Designing a minibinder against a MarR-family regulator

A lone tyrosine, the only one in its chain, stood at the binding site of the target, a MarR-family DNA-binding transcriptional regulator from Paracoccaceae. The rest of this largely helical surface mixed arginines and glutamates with apolar patches. All structures and binding changes described here came from computation, with none measured at the bench.

Target sequence: MEAKDVNPRSLGFLITDVARLLRADLERRVARAGLALTSGEARALVHAAAAEGARQTHLAERMGVEPMTLCGYVDRLESQGLVARQPHPQDGRAKIVTLTPQGREMIREIAPLLAAMLADATEGMSQAQIDALRAALEHMRARLTSDEG

Starting binder: SSYEEEIIEMFKGAFKDKKEAGEELIKDKATPEQKKELKKAFEKLYEKTFKKLLKVLKKGGENVFFEANEIMLQMEEEADKITASFMDKIKQ

Co-folded model of the target and the binder:
């Protein structure tokens, strides 16, 4: 292996490129379904649904985006009536993000699109392969976040 | 085919995907003029962000992949803002 392959090209590039391709695929499915959301907005809504009542800053951390970037996605979702921001009950300077009834309905429309995306991307993989992939990615994530938890 | 060529192709693929997604979101509701304006906005985004990418690649170094990925993510975020602004205009 030559010095020019400092970060093994296939692994690092594959992870990054697969992540990009998944974002693009979900965005196309959302657009074809007529759901008028960009990829970032759809992802923000999904993360907000998964951790309802979380601080906006923690949502940004979970998505791997800058706080101002998430704020922009949340602004758009709020203007569409899909989420609401409220003061955190124990820290009035922090904001929490909750779903409106319209936001919950949007999640019901997005969920099958996300499932279809993942099913297509993993077609032909055994359950054992999928489980091993999940475990490997979870291990790498833990190493990169330095979470001692 | 160096790692630089692969990074460039990844970036171009990301841009193409964002542009096509934005065009799809507005295609049935936008006027021909609005479609042309969206195309121009994406072209300007490409030129700006690709220039940044080339600077990162010229600099090189052990963090080049991470830095290039950051620029790609920034381009995708700006593409979202462009698309969202056009969807807002069409609602008016």
């Amino acid at each position: 292996m030559e010095a020019k392959d400092v970060n093994p090209r296939s692994l690092g590039f594959l992870i990054t490129d697969v992540a990009r391709l998944l974002r693009a695929d979900l965005e196309r499915r959302v657009a074809r379904a007529g759901l008028a959301l960009t990829s970032g907005e759809a992802r923000a809504l999904v993360h907000a649904a998964a951790a309802e009542g979380a601080r906006q800053t923690h949502l940004a951390e979970r998505m791997g985006v800058e706080p101002m970037t998430l704020c922009g996605y949340v602004d758009r979702l709020e203007s569409q009536g899909l989420v609401a921001r409220q003061p955190h009950p124990q820290d009035g300077r922090a904001k929490i993000v909750t779903l409106t009834p319209q936001g919950r309905e949007m999640i019901r429309e997005i969920a099958p699109l996300l499932a279809a995306m993942l099913a297509d991307a993993t077609e032909g993989m055994s359950q054992a392969q999928i489980d091993a992939l999940r475990a490997a990615l979870e291990h790498m994530r833990a190493r990169l976040t330095s979470d001692e938890g | 085919s160096s790692y630089e060529e692969e990074i460039i192709e990844m970036f171009k693929g990301a841009f193409k995907d964002k542009k096509e997604a934005g065009e799809e979101l507005i295609k049935d509701k936008a006027t021909p003029e609005q479609k042309k304006e969206l195309k121009k906005a994406f072209e300007k985004l490409y030129e700006k962000t690709f220039k940044k990418l080339l600077k990162v690649l010229k600099k090189g170094g052990e963090n080049v992949f991470f830095e290039a990925n950051e620029i790609m993510l920034q381009m995708e975020e700006e593409a979202d803002k462009i698309t969202a602004s056009f969807m807002d205009k069409i609602k008016q």

The 92-residue binder met the target through helices 1 and 3. On helix 1, K18 paired with target E27, and L25 lay against target A31 and A36. On helix 3, F65 covered target G12, F13 and T16, E76 paired with target R23, and D80 hydrogen-bonded to the tyrosine, target Y73. Mutations were always in the binder, and each mutant was built from and compared with the working design, the best so far.

1. L25->Y + L73->D + A84->S was predicted to improve binding and became the working design. Binder L73 had only grazed target R23, whereas the aspartate formed a salt bridge with target R20, which also engaged binder N69 and E76. S84 added a hydrogen bond to target E41, while Y25 kept target A31 but lost A36. The new polar contacts plausibly supplied the gain, though no mutation was tested alone.

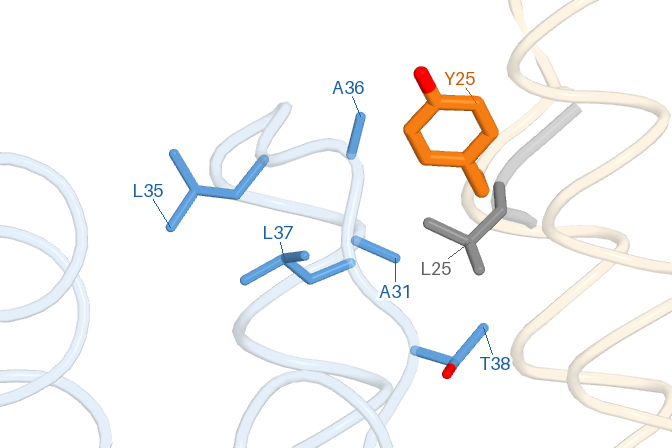
L25->Y beside target A31 and L35 to T38, with the old side chain gray, the new one orange and target residues blue. Dashes in these pictures mark polar contacts in a single prediction; the text follows the consensus of the predictions, so the two can differ.

2. Y25->K + E62->D + M72->I was predicted to impair binding severely, and no reliable complex emerged. Y25 had rested on target A31 and M72 on target R20, while loop residue E62 hardly reached the target. A charged lysine may have suited the apolar patch at A31 poorly.

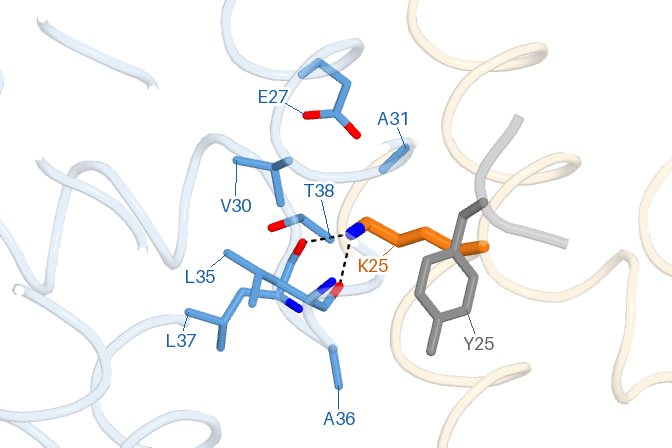
Y25->K near target E27, V30, A31 and L35 to T38.

3. K18->N + E76->Q was predicted to bind far more weakly, again without a trustworthy placement. K18 had formed a salt bridge with target E27, and E76 with target R20 and R23. Neutral amides cannot replace those charge pairs, a likely cause of the loss.

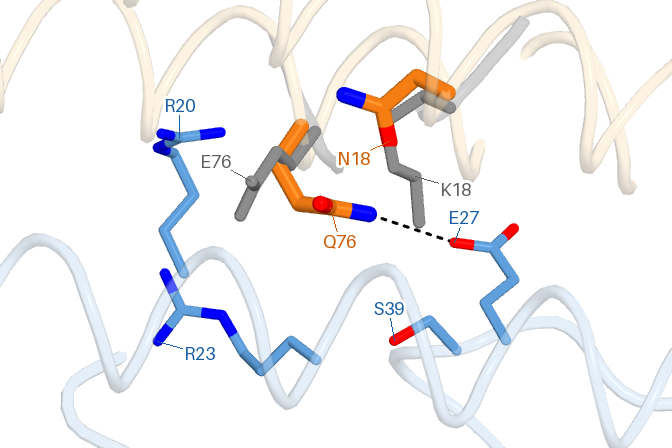
E76->Q + K18->N with target R20, R23, E27 and S39.

4. With Y25->V + D80->Y, predicted binding fell sharply and the binder's position became uncertain. Despite the like charge of target E27 nearby, D80 had fitted against target T38 and hydrogen-bonded to Y73. A bulky ring may not have fitted there, and valine also shortened the side chain facing target A31.

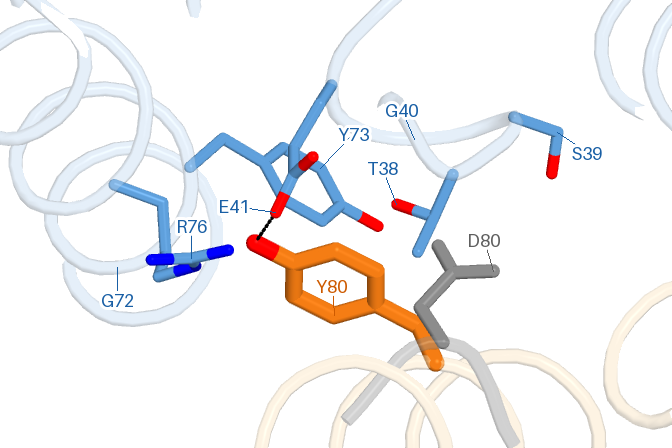
D80->Y among target T38 to E41, G72, Y73 and R76.

5. K18->H + E62->W + E77->L was predicted to impair binding greatly, leaving no dependable model of the complex. The mutations replaced the lysine paired with target E27, enlarged a peripheral loop residue and put an apolar group against target T69. Their effects could not be separated.

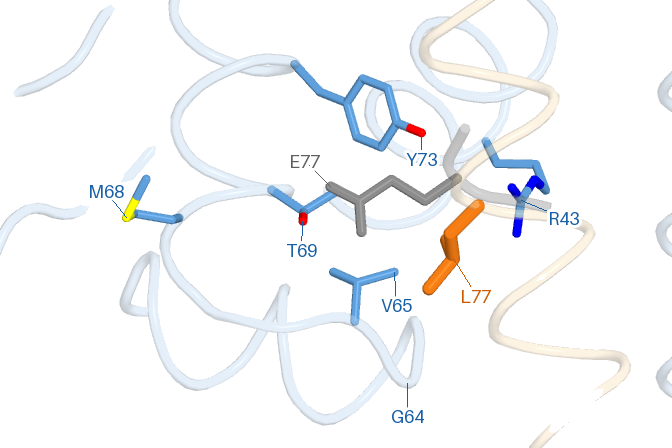
E77->L near target R43, V65, M68, T69 and Y73.

6. Y3->F + E77->Q + M87->I was predicted to leave binding about the same, so the working design stood. Binder F3 kept target V6 and traded A3 and P8 for F13. Q77 hydrogen-bonded to target T69, while I87 largely withdrew from target A36. Small gains and losses may have cancelled, and position 77 seemed not to need a charge.

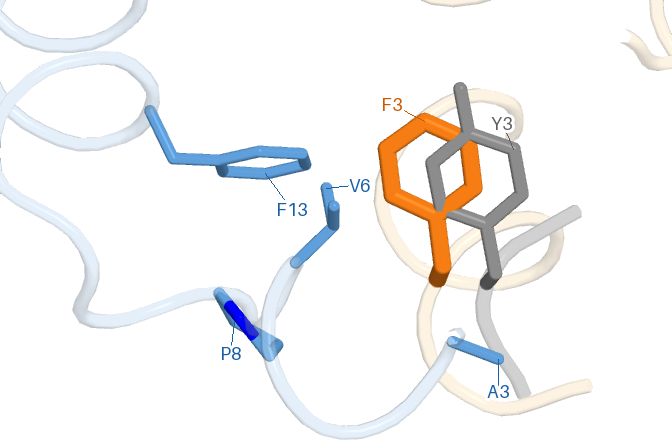
Y3->F beside target A3, V6, P8 and F13.

7. K18->M + F65->L + E77->F was predicted to bind more weakly. Methionine gave up the salt bridge to target E27, and the smaller L65 held target F13 but lost T16. F77 reached target Y73 as well as T69, but binder E76 exchanged target R20 for R43, and binder E70 approached the like-charged target E66. The added aromatic contact apparently could not offset these changes.

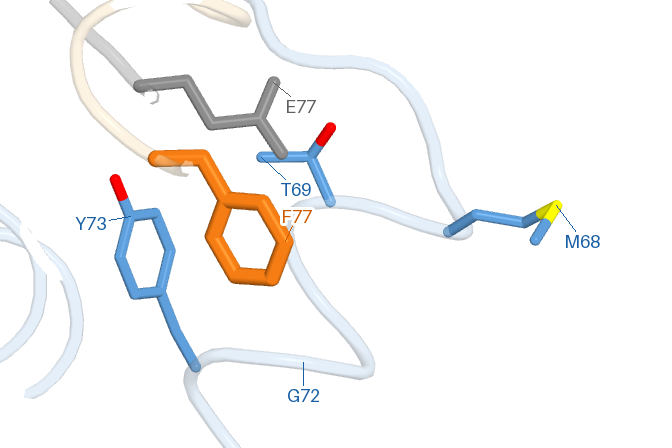
E77->F with target M68, T69, G72 and Y73.

8. M72->K + E77->I was predicted to impair binding. I77 still lay on target T69, but K72 put a positive charge near target R23 where methionine had rested on R20. Binder N69, D73 and E76 all lost their bonds to R20, which paired with binder D17 instead. Repulsion beside the arginines was a reasonable explanation.

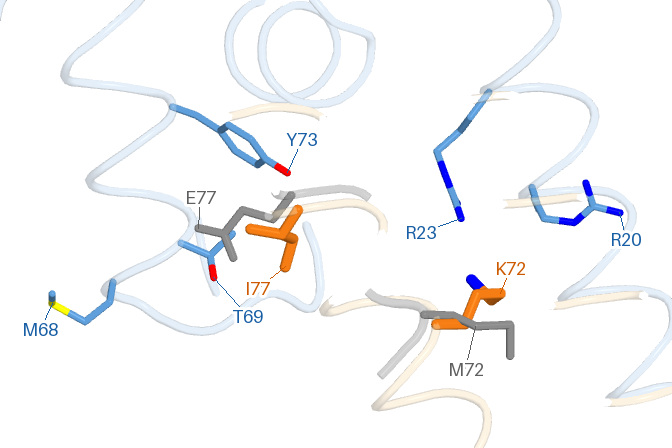
E77->I + M72->K with target R20, R23, M68, T69 and Y73.

9. Y25->F + T83->I was predicted to bind far more tightly and became the working design. The tyrosine had contacted only target A31, but phenylalanine nestled among target E27, V30, A31, L37 and T38. Shedding the hydroxyl probably let the ring settle into this pocket. I83 kept threonine's contact with target T38, and its greater hydrophobicity may also have helped.

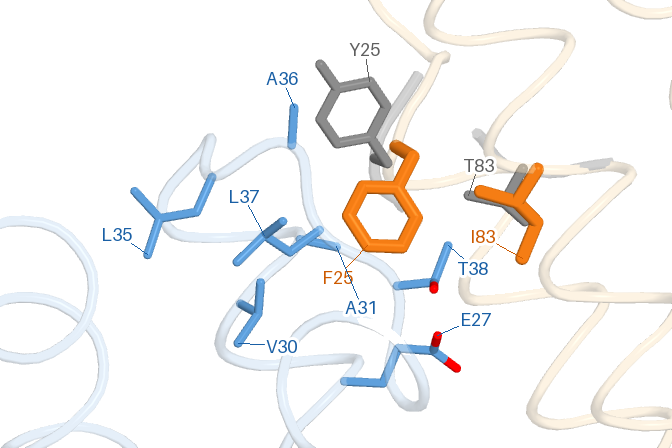
Y25->F + T83->I against target E27, V30, A31 and L35 to T38.

10. For E24->Q + F25->M, the prediction was much weaker binding. Methionine retained only target A31 from the pocket, and Q24 lost the glutamate's contact with target R32. A flexible chain seemed a poor substitute for a flat ring, although the lost charge could also have mattered.

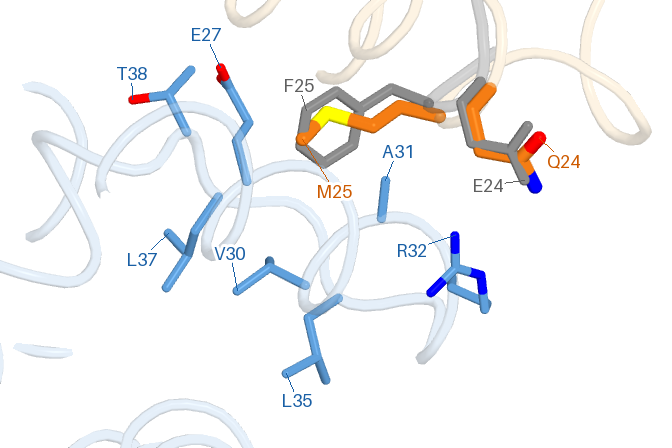
F25->M + E24->Q near target E27, V30 to R32, L35, L37 and T38.

11. E76->D + S84->N was predicted to impair binding markedly. The shorter D76 kept target R20 but no longer reached R23. N84 preserved serine's contacts with target E41 and R76, yet binder D80 lost its packing against target Y73. Side-chain length appeared to matter even with charge and polarity conserved.

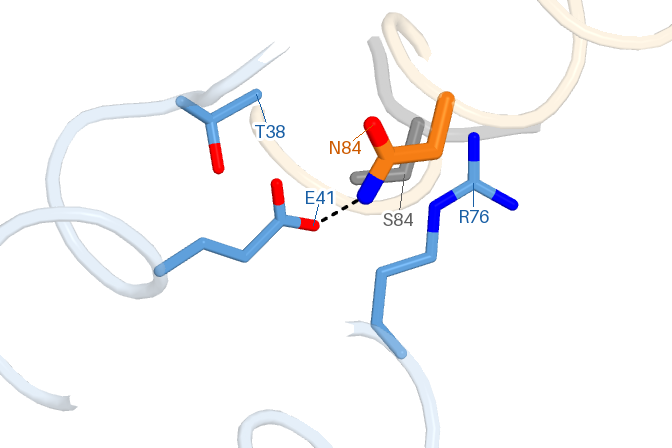
S84->N with target T38, E41 and R76.

12. F25->H + M72->I was predicted to bind about as well as the working design and was not kept. Histidine stayed on target A31 and replaced the other packing with hydrogen bonds to target E27 and the L37 backbone, suggesting that a polar ring could also serve. I72 drew back from target R20, which paired with binder D17, and binder M10 lost target D17. This tolerance of isoleucine cast further suspicion on K25 in mutant 2.

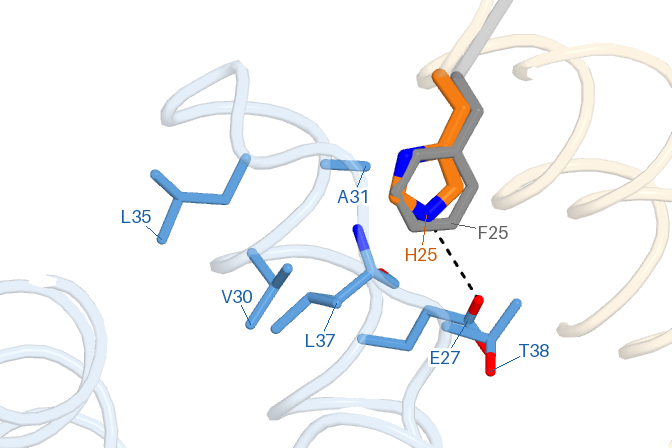
F25->H among target E27, V30, A31, L35, L37 and T38.

13. Y3->F + D80->H was predicted to bind much more weakly, with no credible docked arrangement. Y3 had touched only target V6, and phenylalanine had been tolerated there in mutant 6. That pointed to D80, whose hydrogen bonds to target Y73 and the G40 backbone a ring probably could not reproduce.

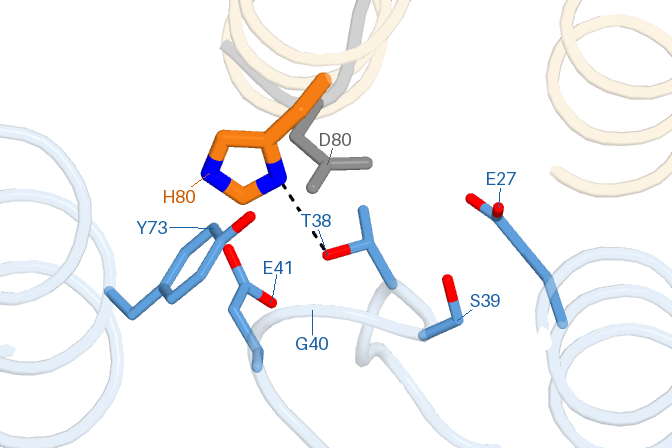
D80->H near target E27, T38 to E41 and Y73.

14. A21->T + K91->M was predicted to impair binding substantially. T21 lay against target E27 as alanine had, and position 91 remained marginal, brushing target A36 instead of Q80. Binder D17 gained target R20, and binder F65 gained target V6. These contacts did not explain the loss.

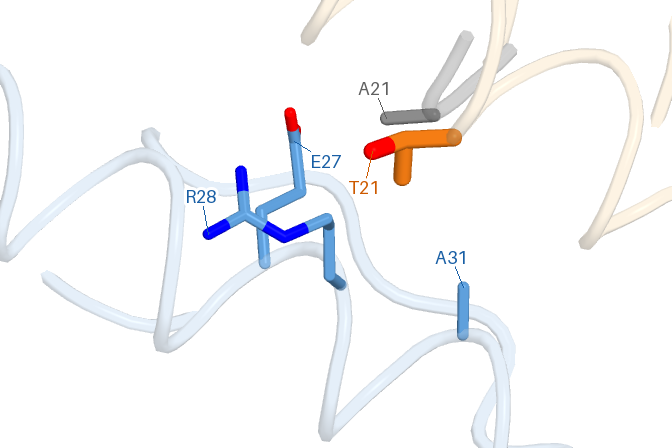
A21->T beside target E27, R28 and A31.

15. Y3->L + K18->Y + E77->H was predicted to bind far more weakly. L3 added target F13 to V6, but Y18 exchanged the salt bridge for packing on target A24 and E27, and H77 lacked the hydrogen bond to target T69. Binder F25 also lost target E27, L37 and T38, perhaps because the bulky Y18 disturbed the seating of helix 1.

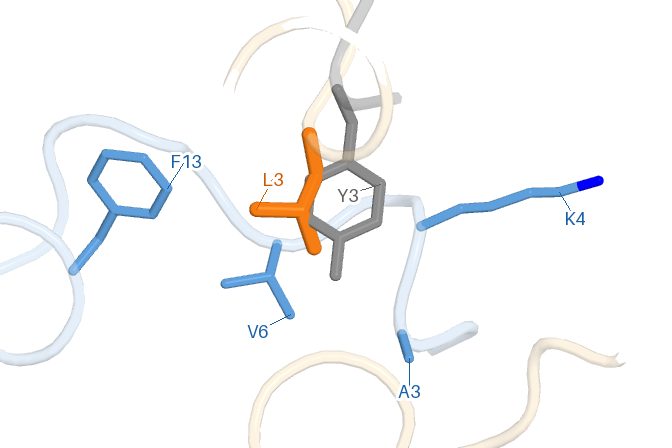
Y3->L with target A3, K4, V6 and F13.

16. E6->A + E24->L was predicted to improve binding and was kept. Binder A6 retained the contacts with target P8 and F13 without bringing a charge to that apolar patch. L24 kept target A31 and R32 and added R28, probably lying along the hydrocarbon stems of the arginines. Either mutation could have contributed.

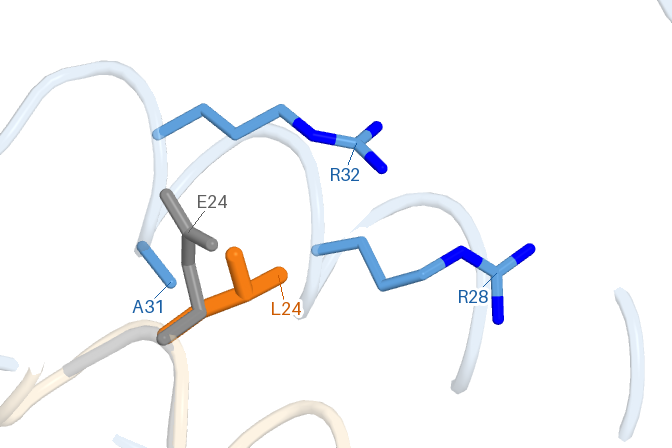
E24->L against target R28, A31 and R32.

Mutant 16 was the best design overall, with a confidently modelled interface and far tighter predicted binding than the start. It carried E6->A + E24->L + L25->F + L73->D + T83->I + A84->S.

Final binder: SSYEEAIIEMFKGAFKDKKEAGELFIKDKATPEQKKELKKAFEKLYEKTFKKLLKVLKKGGENVFFEANEIMDQMEEEADKIISSFMDKIKQ

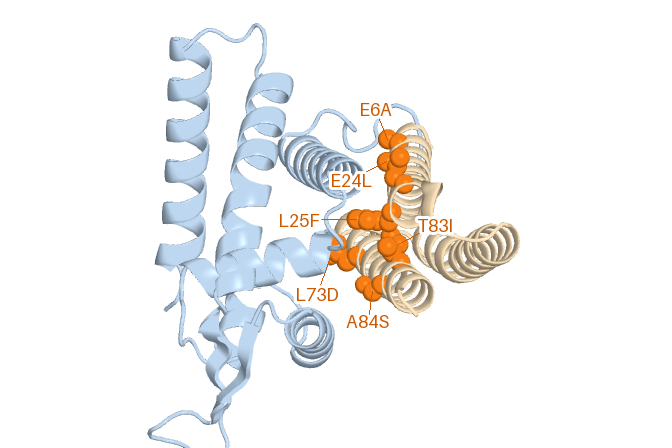
The final complex, with the target pale blue, the binder pale orange and side chains differing from the start as orange spheres.

On helix 1, the predictions favored a ring at binder position 25, phenylalanine or possibly histidine, in the pocket around target A31, L37 and T38. They also favored apolar residues at 6 and 24, alanine at 21, and a lysine at 18 to pair with target E27. Every mutant lacking that lysine fared worse, though each carried other changes.

On helix 3, they favored F65 over target F13 and T16, a glutamate at 76 long enough to reach target R23, and glutamate or glutamine at 77 for target T69. Further along, the preference was for aspartate at 80 bonded to target Y73 and G40, isoleucine at 83 against target T38, and serine at 84 for target E41. D73 arrived with a predicted gain, but its bridge to target R20 was not among the final contacts. The changes to avoid, all inferred from combined mutations, were rings at 80, lysine at 72, a shorter or neutral residue at 76, and lysine, valine or methionine at 25.